# Mutating a minibinder against a PD-(D/E)XK endonuclease-like protein

The target was a PD-(D/E)XK endonuclease-like domain-containing protein from Bacteroidota.

Target sequence: MDHPSWIFSKTSYMRGRQCLKMLYLFHHKRELIPTLPKKQDAVLKKGFGFEKQVQKNLFPKGFNMRSLLGNAYSEYHPHTQRILAAEKQVTLFEAGIISQQVLVLVDVLRQNEDGTLDIFEIKNSFHLKSNFLWDAGLQYFVCKSYLGPKLNGFNLVLKGHNQPFKVIDITPQLEKRLAEVQQDLELLASVIKEDKEPDVAMGKHCSVPYSCGFIGYCKGLKTKK

Starting binder: MNNEVFFKLSKEEQDNALKFLLRIARKEGGDEEEFKKKFQKALKLYDNGEHEKAIKEYKELLK

Structure prediction before any mutation:
């Protein structure tokens, strides 16, 4: 079976929104990517997590696609399709969808008995933040493109103050962003395709919202005399 | 493809994964008993310390 290919992930889309040069360097100059160990933060968080609490309490029958596939990301979409075709009703964690040259792994994909699907994105936060809407906006764009009218809604699961969880239907907010997401992807694809590094000055965007791994490279482009 | 994560799952989680693989096999006209035998073979290989062989057998099951 031929597997679909993709250019973008959620991570690379968010990099490009933050800085076109960061996306270019990540794609074209991989040798500049830091080899810093990532396991220190991951080790501290492996034994406990808000996402696991949500899975256990809100989706106890959910099946985690990572249990089957590990780091074989090209397999997520095909196996997600095969499970959805074989089951009337199922809840999947880290379900893969490839569309519009983007791979997304959605936190929760629930297929209802009537064949409609709901998506739930889990954020370890008490509050909705604007970067959550762009992250989810990409996912919604990709999933709507593939699932079409079967996609019933896109929800955000947050921390609650008097309850362990708060579930918010953010579909209307994401609908408002679809045109800009599409425009972003077209721009980002053109940046990756061109053989010219974007001319982006250093600034606050080098650390907000995400740390940029190319700060040393960008500082080195300026030569003191 | 490297999915050693599967072999470190609990027996219950492995059995749940087998359930989904068998339902896919049924939907696609595959031999469910052959899938089950190959699945158990991969588990035995891993338990016997033949990890690379077990991972290879598991990869074939996913096709």
């Amino acid at each position: 079976m031929d597997h679909p290919s993709w250019i973008f992930s959620k991570t690379s889309y968010m990099r490009g929104r933050q800085c076109l040069k960061m996306l270019y360097l990540f794609h074209h100059k991989r040798e500049l990517i830091p080899t810093l160990p990532k396991k220190q933060d991951a080790v501290l968080k492996k034994g406990f997590g808000f996402e696991k609490q949500v899975q256990k309490n809100l989706f106890p029958k959910g099946f985690n696609m990572r249990s089957l596939l590990g780091n074989a990301y090209s397999e997520y979409h095909p196996h997600t399709q095969r499970i959805l075709a074989a089951e009337k009703q199922v809840t999947l964690f880290e379900a893969g969808i490839i569309s519009q040259q983007v791979l997304v792994l959605v936190d929760v994909l629930r297929q209802n008995e009537d064949g409609t699907l709901d998506i739930f994105e889990i954020k370890n936060s008490f509050h909705l933040k604007s970067n959550f809407l762009w992250d989810a906006g990409l996912q919604y764009f990709v999933c709507k493109s593939y699932l079409g009218p079967k996609l019933n809604g896109f929800n955000l699961v947050l921390k609650g103050h008097n309850q362990p969880f708060k579930v918010i239907d953010i579909t209307p907010q994401l609908e408002k962003r679809l045109a800009e997401v599409q425009q972003d992807l077209e721009l980002l694809a053109s940046v990756i395709k061109e053989d010219k590094e974007p001319d982006v000055a250093m600034g606050k965007h080098c650390s907000v919202p995400y740390s940029c791994g190319f700060i040393g490279y960008c500082k080195g482009l300026k030569t003191k005399k | 493809m490297n999915n050693e994560v599967f072999f470190k799952l609990s027996k219950e989680e492995q059995d749940n994964a087998l359930k989904f693989l068998l339902r896919i096999a049924r939907k696609e006209g595959g031999d469910e008993e052959e899938f089950k035998k190959k699945f158990q073979k991969a588990l035995k290989l891993y338990d016997n310390g033949e990890h690379e062989k077990a991972i290879k057998e598991y990869k074939e099951l996913l096709k």

All structures and binding outcomes here were predicted by computation, and none was measured experimentally.

1. The first variant gave the binder tryptophan in place of Phe6, methionine in place of Leu9, serine in place of Ala17 and glutamine in place of Lys27. Predicted affinity was much lower, so the starting design remained the running best. Phe6 and loop residue Leu9 had lain by the target's Ser67, while Ala17 and Lys27, on helix 2, had met its Phe63 and Ala86. The variant could not be placed reliably, leaving the cause unclear.

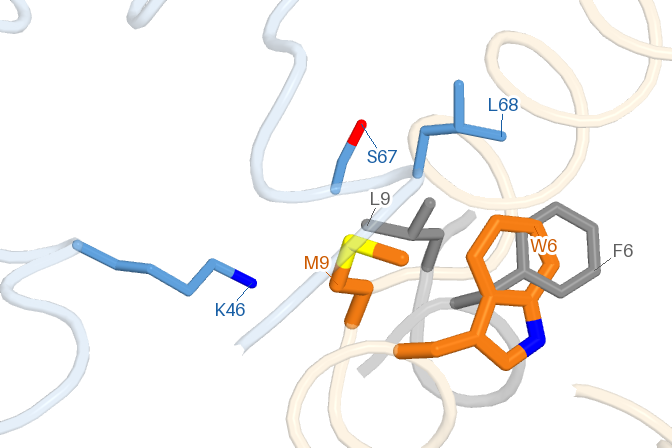
Tryptophan at binder position 6 and methionine at 9 near the target's Lys46, Ser67 and Leu68, with old side chains gray, new ones orange and target residues blue. Each close-up shows one of several predicted models, with close polar atoms joined by dashes; the text follows the consensus of the predictions, so the two can differ.

2. Next came valine in place of Ala17, methionine in place of Arg23, glutamine in place of Glu28 and histidine in place of Lys63. This variant came out far behind in the prediction. Helix 2 lost its salt bridges from Arg23 to the target's Glu87 and from Glu28 to its Arg82, a plausible cause. Val17 met the target's Ser67 instead of Phe63, and the terminal histidine made only glancing contact.

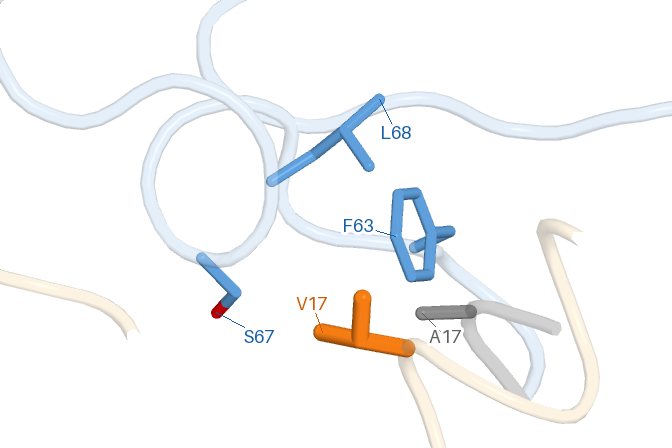
Valine at binder position 17, with the target's Phe63, Ser67 and Leu68.

3. With leucine in place of Asn3, methionine in place of Phe20, alanine in place of Arg23 and threonine in place of Glu28, predicted binding was sharply reduced. No dependable complex emerged. The mutations removed both salt-bridging side chains, Asn3's hydrogen bonds to the target backbone, and a ring that had rested against the target's Phe63, Ile83, Glu87 and Val90. Any of these losses could have mattered.

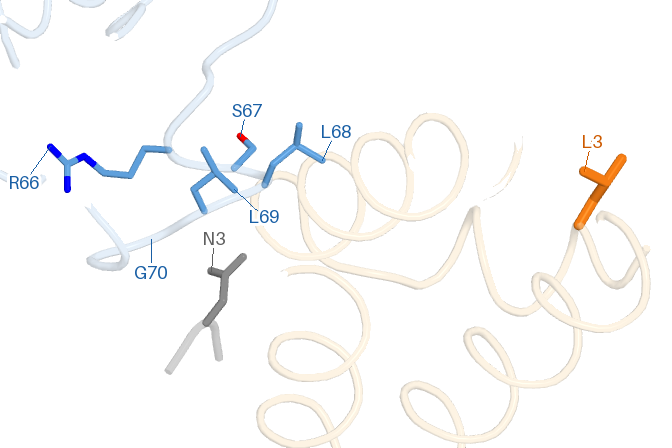
Leucine at binder position 3, overlaid on the earlier pose beside target residues Arg66 to Gly70.

4. This variant carried histidine in place of Asn2, serine in place of Phe6, threonine in place of Leu9 and isoleucine in place of Asn16. Its predicted affinity was far lower, and its position on the target uncertain. Of the original residues, only Leu9 had made more than slight contact, at the target's Ser67. Making positions 6 and 9 small and polar may have loosened the binder's N-terminal region.

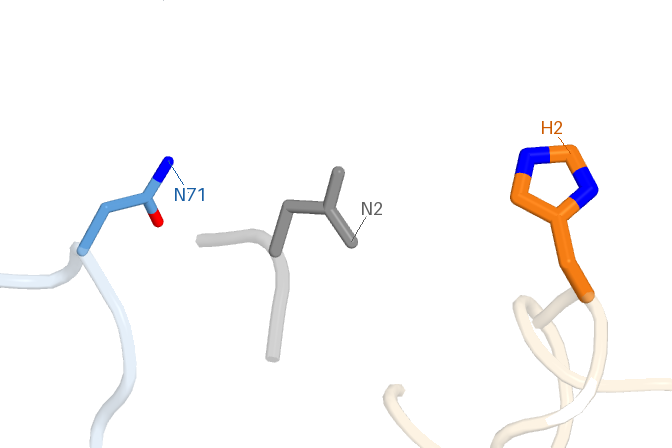
Histidine at binder position 2, overlaid on the earlier pose near the target's Asn71.

5. Glycine in place of Asn2, tyrosine in place of Arg23 and serine in place of Leu62 left the binder well behind in the prediction. Again there was no trustworthy pose. Tyrosine could not supply arginine's charge to the target's Glu87. Leu62, ending helix 4, had hydrogen-bonded through its backbone to the target's His79 and Arg82, and serine may have held that end less firmly.

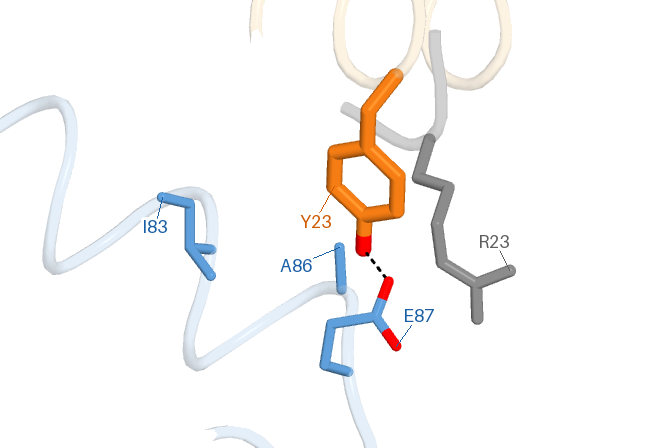
Tyrosine at binder position 23, with the target's Ile83, Ala86 and Glu87.

6. With tyrosine in place of Asn3 alone, predicted binding was improved, and this variant became the running best. Asn3, in the N-terminal loop, had touched the target's Leu69 and hydrogen-bonded to the backbone of its Leu68 and Gly70. Tyrosine gave up those bonds but lay against Leu69 and Ala72, while the binder's Val5 gained contact with Gly70. Covering nonpolar surface apparently outweighed the lost hydrogen bonds.

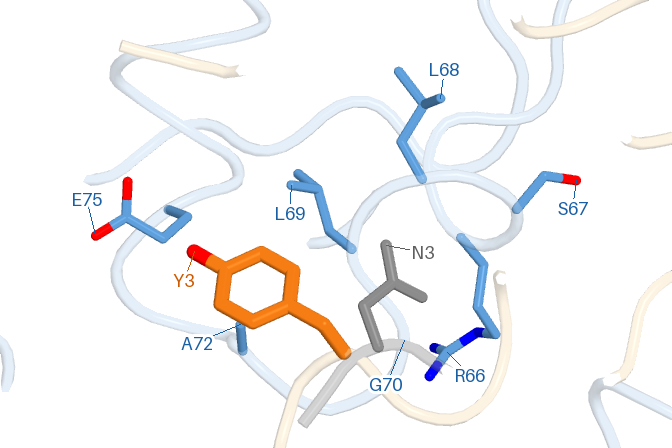
Tyrosine at binder position 3, with target residues Arg66 to Gly70, Ala72 and Glu75.

7. Predicted affinity was lower with aspartate in place of Glu28. Both acids formed a salt bridge with the target's Arg82, but only glutamate also packed against it. Aspartate is one methylene shorter, so reach probably mattered as well as charge. Glu28 stayed.

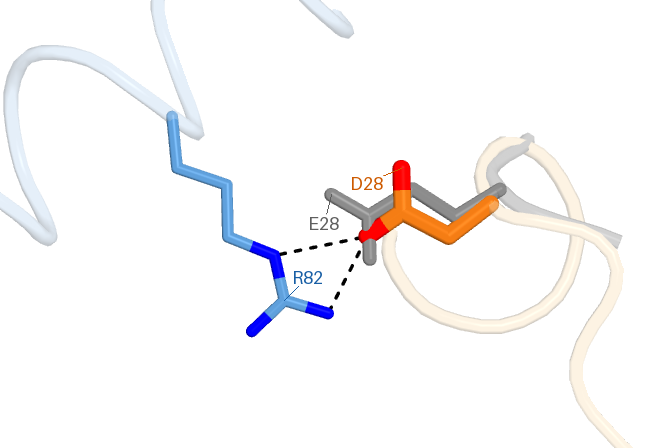
Aspartate at binder position 28, with the target's Arg82.

8. The next variant had aspartate in place of Asn2, phenylalanine in place of Leu9, tyrosine in place of Arg23 and phenylalanine in place of Ile24. Predicted binding was greatly reduced, with no convincing pose. In the running best, Asn2 met the target's Asn71 and Ala72, Arg23 paired with its Glu87, and Ile24 nestled against its Ile83, Ala86 and Glu87. Added bulk and the lost charge pair were both possible causes.

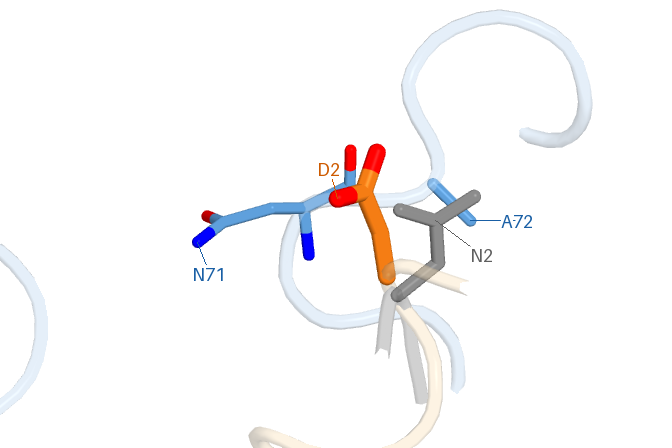
Aspartate at binder position 2, with the target's Asn71 and Ala72.

9. Proline in place of Asn2, glutamate in place of Asn16 and tyrosine in place of Phe20 came out ahead in the prediction, and all were carried forward. Pro2 let go of the target's Asn71 and Ala72, but helix 2 gained contacts. Glu16 leaned on the target's Phe63, which asparagine had only brushed. Tyr20 reached its Glu87 and Val90 as well as Phe63 and Ile83. No single mutation could be credited.

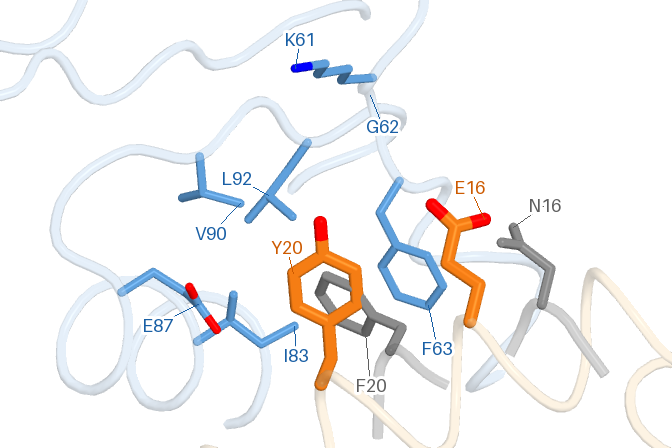
Tyrosine at binder position 20 and glutamate at 16, with target residues including Phe63, Ile83, Glu87 and Val90.

10. With valine in place of Ala17, lysine in place of Gly30 and tyrosine in place of Gln40, predicted affinity was lower than for the running best. Val17 added the target's Ser67 to its Phe63 contact, and position 40 stayed off the interface. Lys30 brought a positive charge close to the target's Arg82, where repulsion may have cancelled any benefit. The binder's Glu16, Tyr20 and Arg23 also lost some packing.

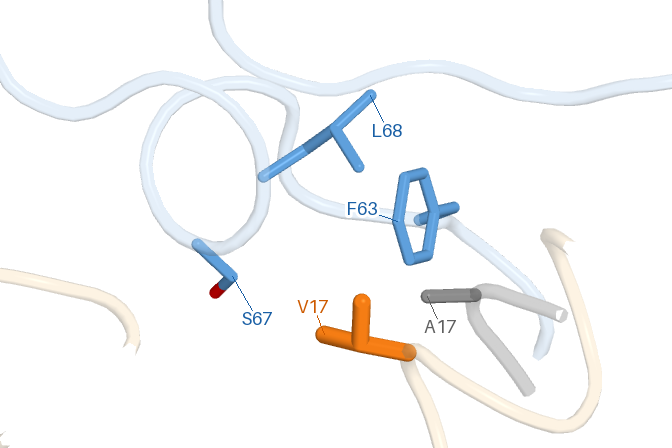
Valine at binder position 17, shown with the target's Phe63, Ser67 and Leu68.

11. Helix 2 then received valine in place of Asp15, leucine in place of Glu16, phenylalanine in place of Tyr20 and alanine in place of Ile24. The variant fell far behind in the prediction. Position 15 had no lasting target contact, and positions 16 and 20 kept their partners. Ala24, however, no longer reached the target's Ile83, making lost hydrophobic packing a likely contributor.

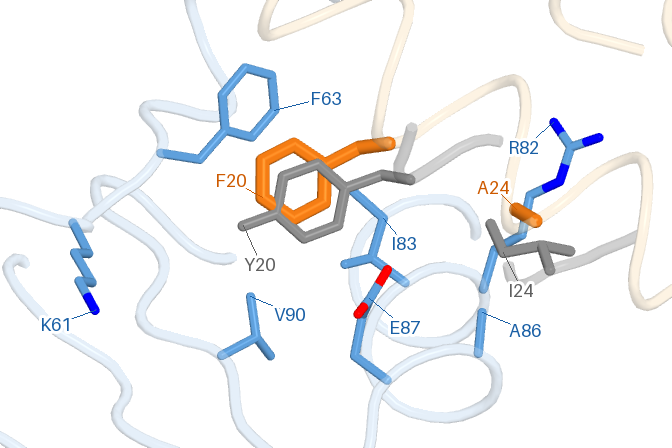
Phenylalanine at binder position 20 and alanine at 24, with target residues including Phe63, Arg82 and Ile83.

12. Valine in place of Phe6, valine in place of Ala17, tyrosine in place of Lys19 and asparagine in place of Lys27 gave higher predicted affinity and a new running best. Val17 now spanned the target's Phe63, Ser67 and Leu68. Val6 and Tyr19 only grazed the target, and Asn27 kept the contact with its Ala86. The binder's Arg23 gained a hydrogen bond to Ala86's backbone, and its Leu62 settled against Leu69 and His79. Val17 had also appeared in two unsuccessful variants, so its value may have depended on the accompanying mutations.

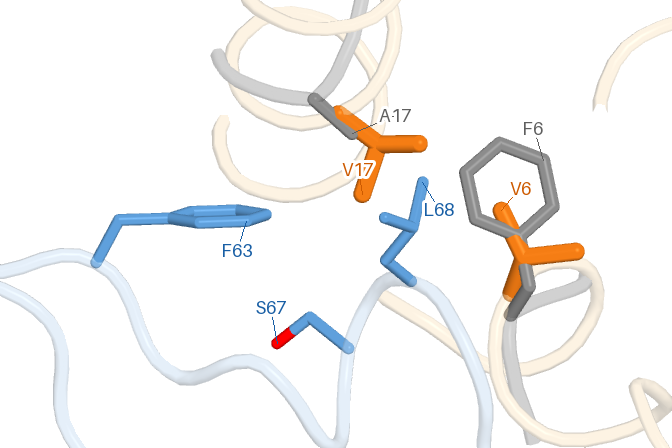
Valines at binder positions 17 and 6, with the target's Phe63, Ser67 and Leu68.

13. Glutamate in place of Leu62 reduced predicted binding. Leucine had packed against the target's Leu68, Leu69 and His79 while its backbone bonded to His79 and Arg82. Glutamate made only a hydrogen bond to His79, and the binder's Tyr58 and Lys63 lost their bonds to the target. A charged group seemed poorly suited to this largely nonpolar patch.

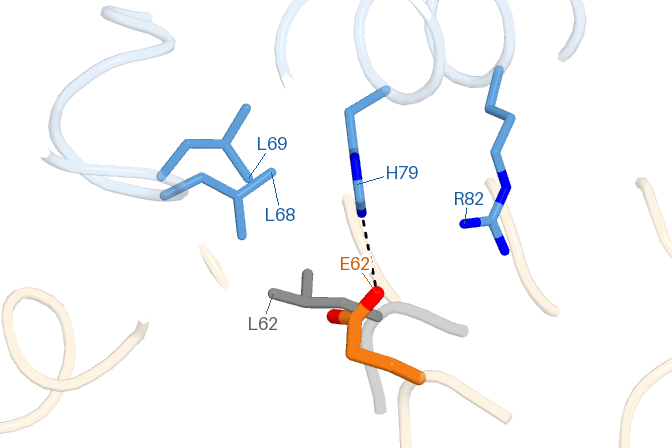
Glutamate at binder position 62, with the target's Leu68, Leu69, His79 and Arg82.

14. With aspartate in place of Glu16, predicted binding was essentially unchanged. Either acid rested against the target's Phe63, suggesting that length mattered less here than at position 28. The running best kept glutamate.

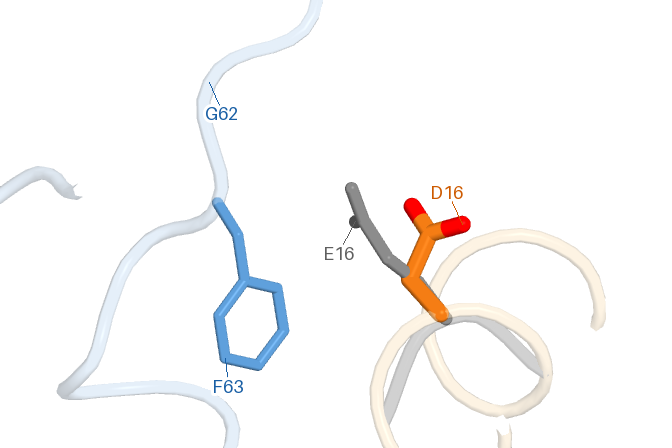
Aspartate at binder position 16, with the target's Gly62 and Phe63.

15. Lysine in place of Val6, on helix 1, made predicted affinity much lower. Both residues merely skimmed the target's Ser67, although the binder's Val5 lost its contact with Gly70. That small change did not explain so large a drop.

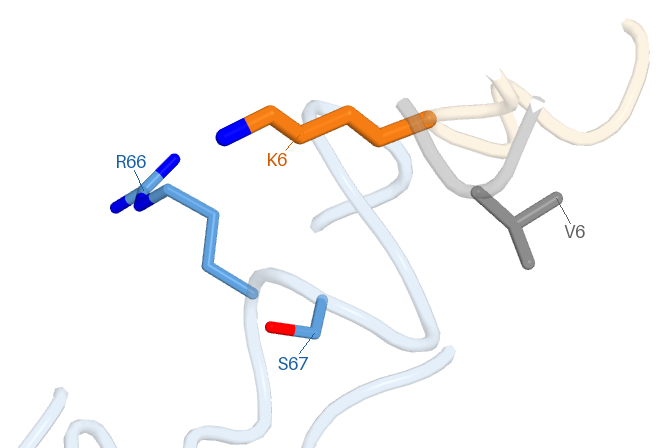
Lysine at binder position 6, with the target's Arg66 and Ser67.

The best design was variant 12, far ahead of the start in the prediction and with a confidently modelled interface. It carried Pro2, Tyr3, Val6, Glu16, Val17, Tyr19, Tyr20 and Asn27.

Final binder: MPYEVVFKLSKEEQDEVLYYLLRIARNEGGDEEEFKKKFQKALKLYDNGEHEKAIKEYKELLK

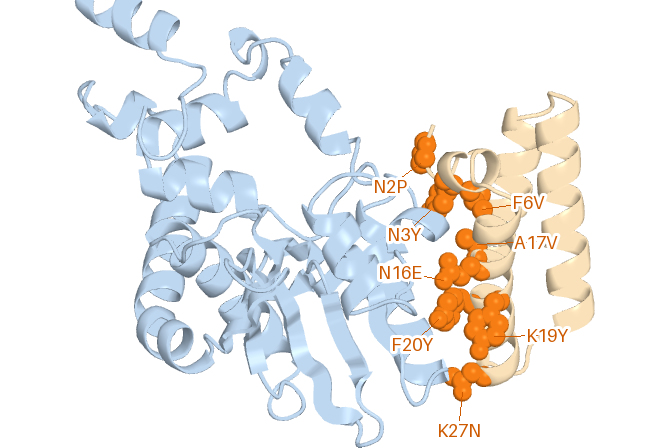
The final complex, with the target pale blue, the binder pale orange and side chains that differ from the start as orange spheres.

The predictions favored a binder whose helix 2 covered the target's Phe63, Leu68, Ile83 and Val90, with an aromatic ring at position 20 and aliphatic side chains at 17, 21 and 24. Alongside these, Arg23 paired with the target's Glu87, and glutamate, in preference to aspartate, reached its Arg82 from position 28. Either acid served at 16. Near the binder's ends, the predictions favored tyrosine at 3, finally against the target's Ala72 and Glu75, and leucine at 62 against its Leu68, Leu69 and His79, with Tyr58 bonding to Leu68's backbone.

They disfavored lysine at 6 and glutamate at 62. On weaker evidence, from combined mutations, they also argued against removing Arg23, shrinking Ile24 or placing a positive charge near the target's Arg82.